Nanobody edits against a TfoX N-terminal domain-containing protein

The target is a TfoX N-terminal domain-containing protein from Rhodobacterales, represented by this sequence: MSVSDDEIAHVYEVFDAIGGLSHRKMMGGASFYCEGQIFAILSSDGRIFLKAKGPFAESLAAEGSTKFEMEGGRGMHYWTLPDAALDDPDLAADWGRRALAAL

The starting nanobody, numbered sequentially rather than by an antibody scheme, is: QVQLVETGGGLVQPGGSLRLSCTASGFTFDQYLMNWVRQAPGKGLEWLSLITRKGGSTSYADSVKGRFTISRDNAKNTLYLQMNSLQPDDTAVYFCARNSGGGRLRRRSALTHWGQGTQVTVSS

Predicted starting complex, target first:
Amino acid sequence: MSVSDDEIAHVYEVFDAIGGLSHRKMMGGASFYCEGQIFAILSSDGRIFLKAKGPFAESLAAEGSTKFEMEGGRGMHYWTLPDAALDDPDLAADWGRRALAAL
Amino acid sequence: QVQLVETGGGLVQPGGSLRLSCTASGFTFDQYLMNWVRQAPGKGLEWLSLITRKGGSTSYADSVKGRFTISRDNAKNTLYLQMNSLQPDDTAVYFCARNSGGGRLRRRSALTHWGQGTQVTVSS
Repeated sequence: MSVSDDEIAHVYEVFDAIGGLSHRKMMGGASFYCEGQIFAILSSDGRIFLKAKGPFAESLAAEGSTKFEMEGGRGMHYWTLPDAALDDPDLAADWGRRALAAL
Repeated sequence: QVQLVETGGGLVQPGGSLRLSCTASGFTFDQYLMNWVRQAPGKGLEWLSLITRKGGSTSYADSVKGRFTISRDNAKNTLYLQMNSLQPDDTAVYFCARNSGGGRLRRRSALTHWGQGTQVTVSS
């Protein structure tokens, strides 16, 4: 099942404050970019993940974020956006900017 | 009450341009993502474009990318769609639509309020 235009619009709303956003549909989900740099994905089940590894991923884990897992047990360097940010666009933008800074 | 009123449609020759306007009232316009959607004769709804609250990001359907430009003037509560290089299959009723919006969004954003639409006809 692929993501809908409404789900994609939701990610724009979540990261509204960052500016310079674009996306590309992929594999039933979407990838999101700021000024051409990928920083987030929207999975086919509607969850939003930030690109993260190392200390930044640890910061996300401390907030209860979980790592994206692909079939076959393979992981990617993407972790869920902290739950609190889903209702607070300023907090979401802060996490997104931190993801961009950690690239 | 939320109102969205589209204007600027009309008859245009292939290759021509039109600028659509959507005037908003009854809500705080600058707190909502805005969209353009169209419906061609006998077809379903086709989402075309969105713009974020302050215009910092825009997105376009592949069918209109490079030809259409969404913009907004929050001081005038107005959303715009500049349409260039129009072709006969752009003939449709064009609607502006507001996202659900509002900060505490655990659910997917949805187009909750729509204008009446404005007709665009591209014909030689």

All structures and binding outcomes described here are computed predictions, not measurements.

The first candidate makes the edit G101->D in the binder's CDR3, where the glycine only grazes target E13. Binding is predicted to be essentially unchanged, and the starting design is retained. The aspartate finds no lasting partner, and binder S109 loses its contact with target H10. The added charge probably stays far enough from the target to matter little.

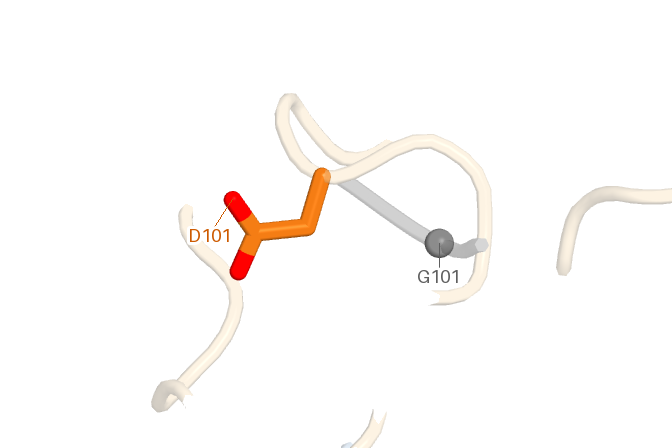
G101->D, with the old binder laid onto the new pose, the old side chain in gray and the new in orange; target residues, blue in other close-ups, are too distant to be drawn. These views use one predicted model apiece and draw its polar contacts as dashes; the description keeps to bonds found in a majority of the models.

Further along CDR3, R107->K replaces an arginine that makes only glancing contact with target H10. The edit is predicted to improve binding and is carried forward. The lysine hydrogen-bonds to the backbone of target D45 and rests against G46. Binder S109 gains a backbone hydrogen bond with target D6 and contact with A9, while binder W47 and L105 lose their packing on target D5 and E13, respectively. Since the charge is conserved, the benefit may come from a slimmer side chain that lets the loop settle differently.

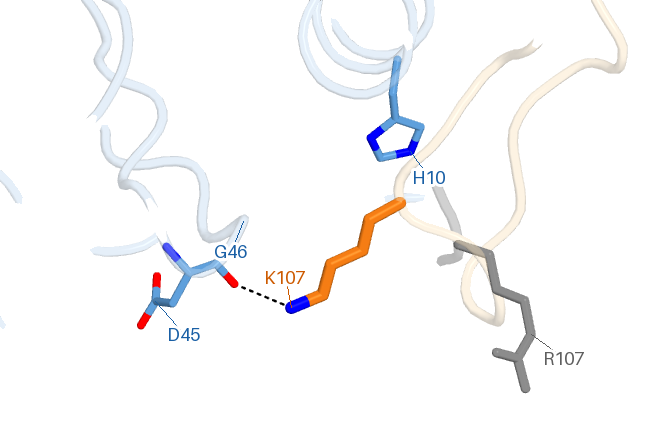
R107->K, with target H10, D45 and G46.

In CDR2, S57->Y alters a serine that lies against target Y12 and L21 and hydrogen-bonds to the backbone of G20 and L21. Relative to the best design so far, this is computed to be strongly unfavorable, and serine stays. No reliable bound arrangement emerges, but an aromatic ring plausibly cannot fit where a small hydroxyl group approaches the target backbone.

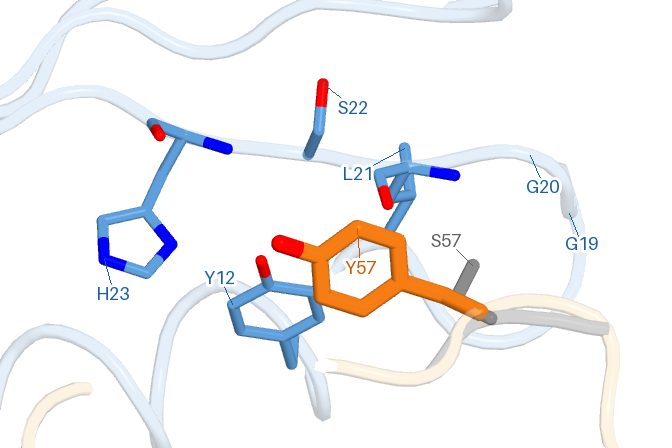
S57->Y laid onto the earlier pose, with target residues including Y12, G20 and L21.

The edit G102->F puts a ring on a CDR3 glycine that scarcely reaches target E13. It is predicted to stabilize the complex and joins K107 in the best design so far. The phenylalanine contacts target E13, V14, L86, D87, D88 and P89, and its backbone hydrogen-bonds to E13. Target V14, L86 and P89 offer a nonpolar patch among acidic residues, and covering it is the likely source of the gain.

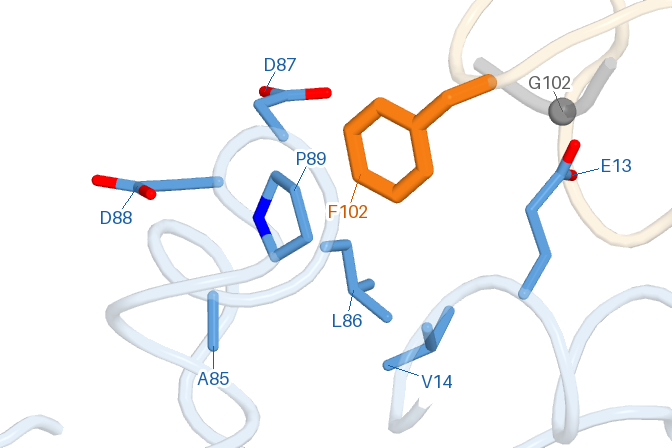
G102->F, with target E13, V14 and A85 through P89.

Binder G56 in CDR2 shares a backbone hydrogen bond with target G20, and the next candidate carries G56->R. The edit is expected to hurt binding considerably and is dropped. The hydrogen bond survives and the arginine touches target G19, but, among other rearrangements, binder F102 loses its hold on target L86 and its hydrogen bond to E13. Glycine may permit a turn geometry that becomes strained once a side chain is added.

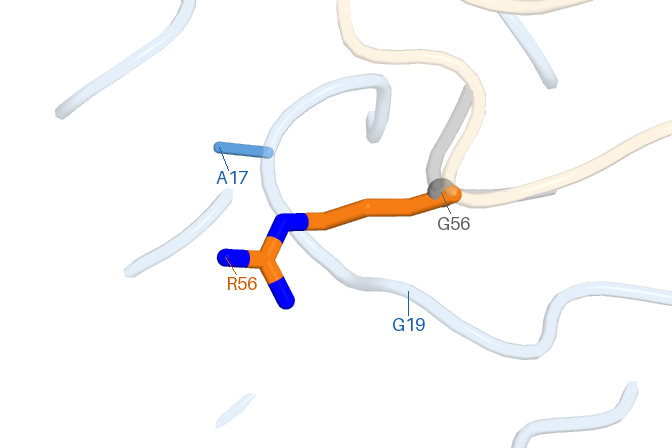
G56->R, with target A17 and G19.

With R108->E, the charge is reversed on a CDR3 residue that at this stage packs against target D6 and forms a salt bridge with it. Binding is predicted to be severely impaired, so arginine is kept. The variant cannot be placed on the target with confidence. Repulsion is a reasonable explanation, as the glutamate would face target D6 and E7.

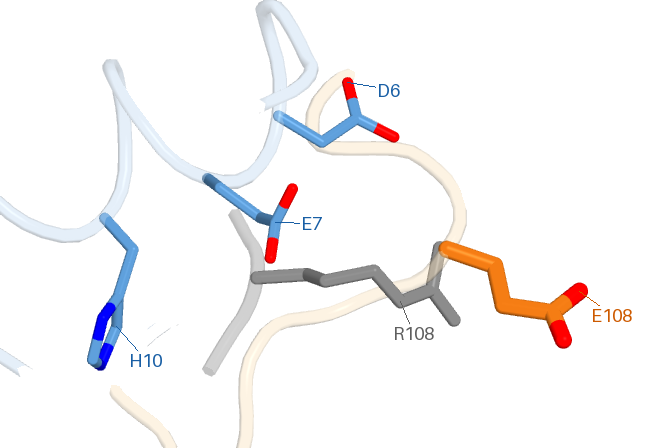
R108->E laid onto the earlier pose, with target D6, E7 and H10.

The edit R53->A trims a CDR2 arginine that engages target D16 through packing, a salt bridge and a hydrogen bond from the binder backbone. This is computed to be favorable, and the best design so far now carries R53->A/G102->F/R107->K. The salt bridge disappears, but A53 keeps the backbone hydrogen bond, binder K54 adds its own to D16, and binder L33 gains contact with target A9 and Y12. Binder T52 loses its packing on D16, and F102 its hydrogen bond to target E13. Removing the long side chain may let the loop seat well enough to outweigh these losses.

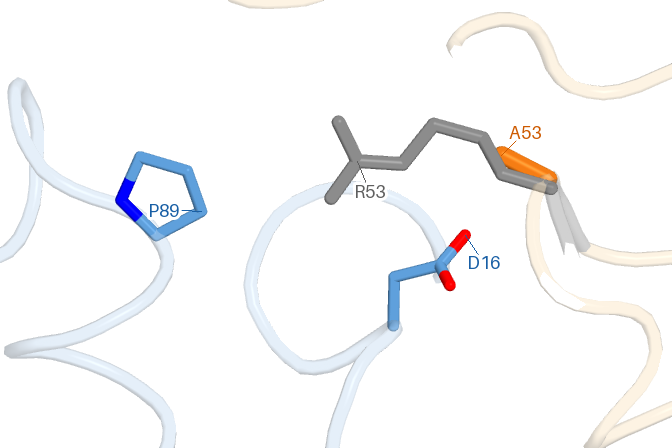
R53->A, with target D16 and P89.

G56->R is then tried with A53 in place, the glycine still bonded to the backbone of target G20. The candidate is predicted to destabilize the complex greatly and is set aside. This time no dependable pose is found, which suggests that removing the nearby arginine does not make room for one at position 56.

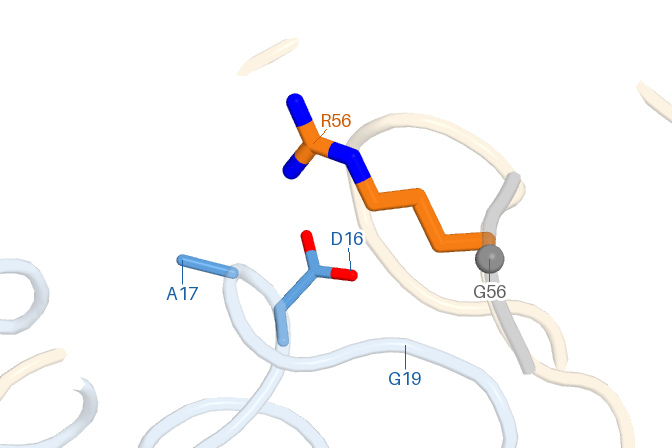
G56->R, with target D16, A17 and G19.

The CDR3 edit S109->Y changes a serine that nestles against target A9, H10 and E13, hydrogen-bonds to E13 and pairs its backbone with that of D6. The substitution is computed to be highly unfavorable and is not kept. Tyrosine makes no steady contact with the target, and binder R108 comes away from target D6, although CDR2 gains some packing. The ring is probably too large for a position so close to the target helix.

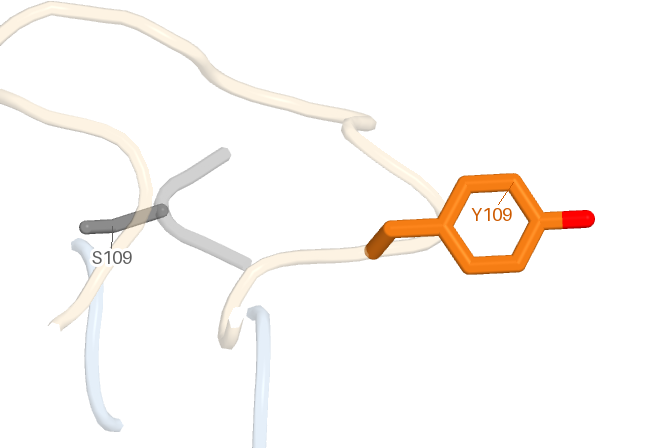
S109->Y, with the old binder laid onto the new pose and no target residue near enough to be drawn.

In CDR1, L33->Y replaces a leucine resting on target A9, Y12 and E13. Tyrosine is expected to hurt binding badly, and leucine remains. The model yields no trustworthy placement, so the cause is uncertain, but a longer, rigid side chain could hold the binder off this helix.

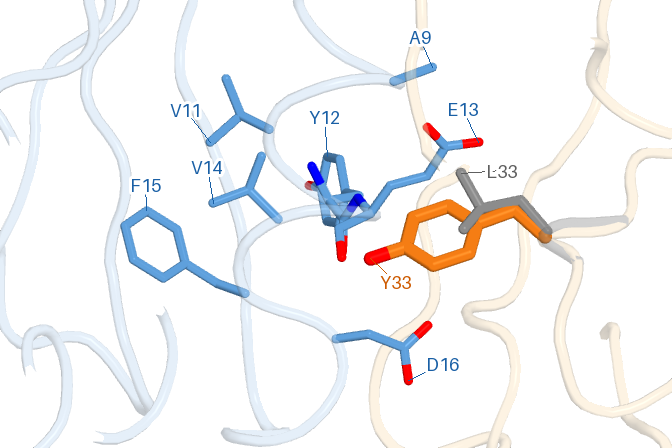
L33->Y laid onto the earlier pose, with target residues including A9, Y12, E13 and D16.

F102->W enlarges the binder ring that covers target E13, V14, L86, D87 and P89. This edit is predicted to impair binding substantially, so phenylalanine is retained. Tryptophan touches the same residues, but binder L33 loses target A9 and Y12, and binder S109 also loses A9. The larger ring seems to occupy the patch at the expense of the fit along the neighboring helix.

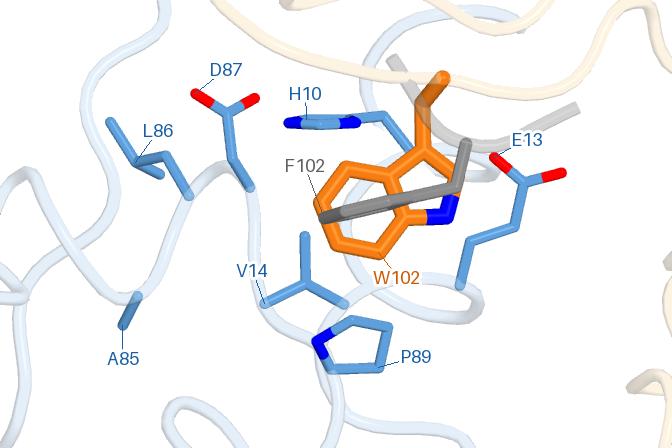
F102->W, with target residues including E13, V14, L86, D87 and P89.

Another candidate, G101->Y, revisits the binder glycine that lightly brushes target E13. It is predicted to destabilize the complex markedly and is discarded. There is no well-defined pose to inspect. Since aspartate is tolerated here in the starting design, the difficulty may be the bulk of tyrosine, now adjacent to F102, more than a strict need for glycine.

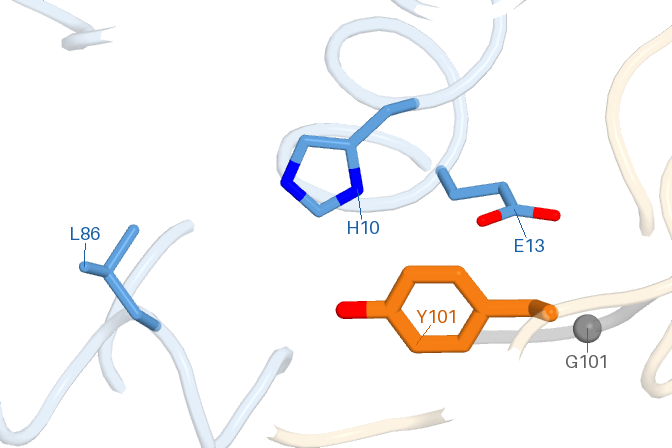
G101->Y laid onto the earlier pose, with target H10, E13 and L86.

The edit S57->Q keeps a polar group on the binder residue that contacts target Y12 and bonds to the backbone of G20 and L21. Glutamine is computed to be very unfavorable, and serine stays. The bound position is unresolved, as it is with tyrosine. Together the two variants suggest that hydrogen-bonding ability is insufficient here unless the side chain is also short.

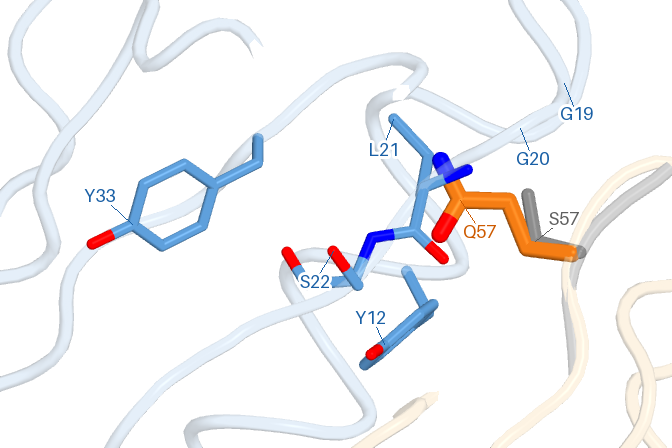
S57->Q laid onto the earlier pose, with target residues including Y12, G20 and L21.

G56->D introduces an acid where the binder backbone meets that of target G20. It is expected to hurt binding severely and is not adopted. The complex has no convincing geometry. With both charges disfavored at this position, a conformational or steric cause looks likelier than a purely electrostatic one.

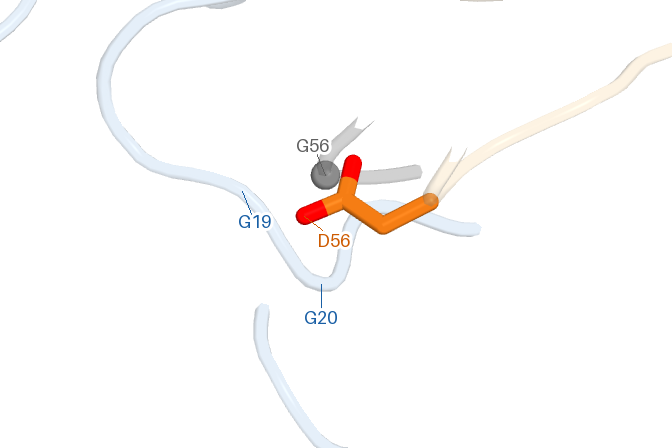
G56->D, with target G19 and G20.

At the end of CDR2, S59->L replaces a serine in marginal contact with target Y12 and H23. The edit is predicted to impair binding greatly, leaving the best design so far unchanged. Leucine does pack against Y12, but the binder shifts. Its T52 and K54 gain contacts with target D16, while L33 and L50 leave target Y12 and G56 loses its hydrogen bond with target G20. The new hydrophobic contact apparently displaces more useful ones.

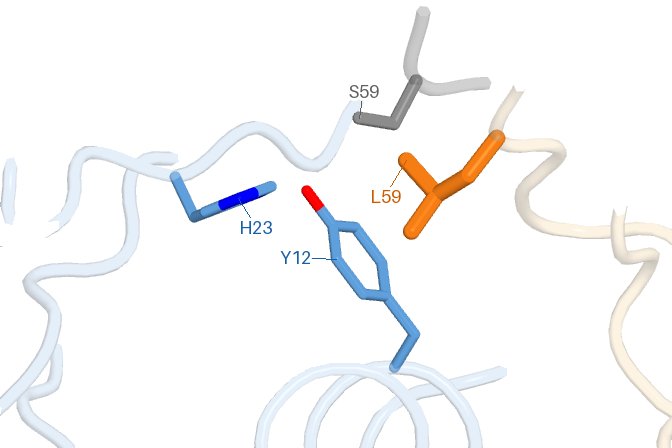
S59->L, with target Y12 and H23.

G56->N places a neutral amide on the binder residue whose backbone pairs with target G20. The change is computed to be strongly unfavorable, and glycine is kept. The backbone bond persists, asparagine touches target G19, and binder T52 gains a hydrogen bond to target D16, so the contacts do not explain the result. Strain in the turn remains a possibility consistent with every replacement tried here.

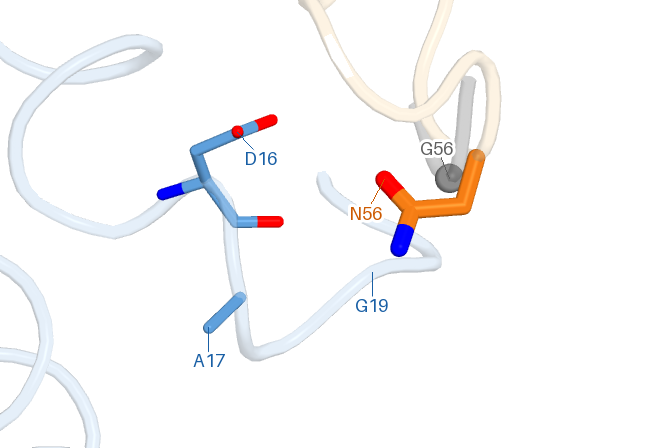
G56->N, with target D16, A17 and G19.

The edit R108->L removes the charge from a binder arginine that now packs against target D6 without a salt bridge. Leucine is predicted to destabilize the complex sharply and is not carried forward. No credible pose results. As with glutamate, the loss of positive charge near target D6 and E7 may be responsible, since such attraction can act without a fixed ion pair.

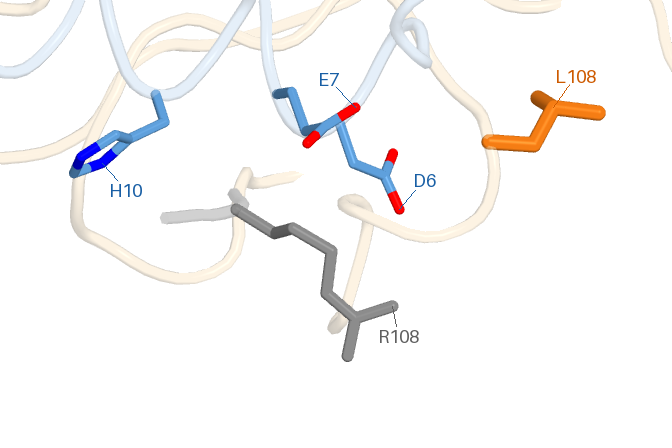
R108->L laid onto the earlier pose, with target D6, E7 and H10.

In A53->L, a branched side chain replaces the binder alanine whose backbone hydrogen-bonds to target D16. This is expected to hurt binding a great deal, and alanine stays. The binder's placement is too uncertain to reveal new contacts. Leucine may crowd D16 with nonpolar bulk while lacking the salt bridge that partly compensates for the size of the original arginine.

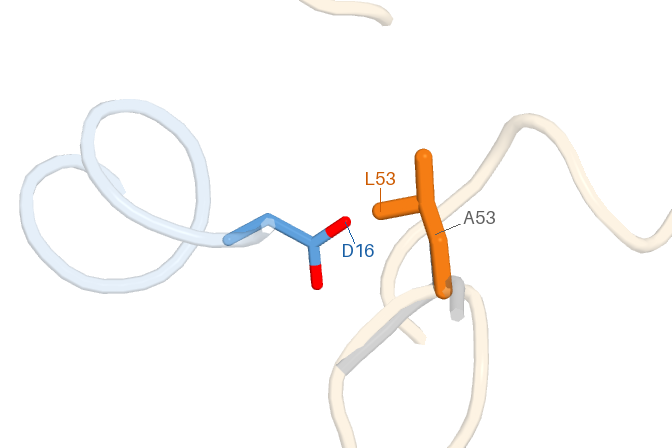
A53->L, with target D16.

The best design overall carries R53->A/G102->F/R107->K. It has a confidently modeled interface and is predicted to bind far better than the starting nanobody. Its sequence is: QVQLVETGGGLVQPGGSLRLSCTASGFTFDQYLMNWVRQAPGKGLEWLSLITAKGGSTSYADSVKGRFTISRDNAKNTLYLQMNSLQPDDTAVYFCARNSGFGRLRKRSALTHWGQGTQVTVSS

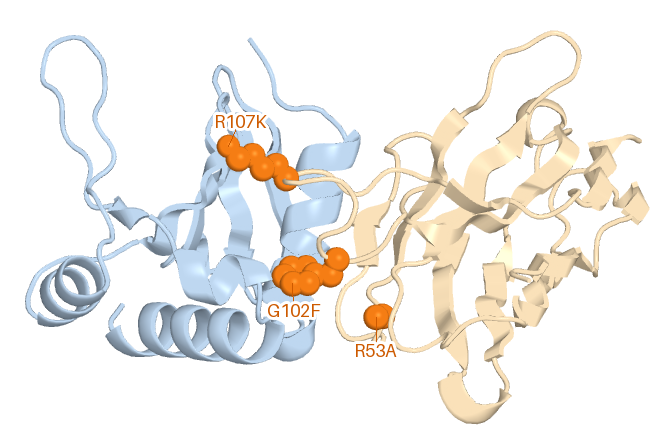
The whole final complex, with the target in pale blue, the binder in pale orange and the side chains changed by R53->A/G102->F/R107->K as orange spheres.

The predictions favor a binder that fits closely along the target helix from D6 to D16 and grips the surface on either side. In CDR3, they favor phenylalanine at 102 over target V14, L86 and P89, lysine at 107 reaching the backbone of target D45, a positively charged arginine at 108 near target D6, and a small, hydrogen-bonding serine at 109 beside target E13. Binder L33 supplies medium-sized aliphatic packing on the helix, with L50 and T52 joining it around target Y12. CDR2 relies largely on hydrogen bonds involving the backbone, with alanine at 53 and its neighbor K54 facing target D16, glycine at 56 pairing with target G20, and serine at 57 bonding to target G20 and L21.

The predictions disfavor large aromatic replacements at binder positions 33, 57, 101 and 109, tryptophan at 102, glutamine at 57, leucine at 53 or 59, every tested substitute for G56, and loss of the positive charge at 108. Among the edits tried, added bulk is expected to help only over the target's nonpolar patch, and even there only up to the size of phenylalanine.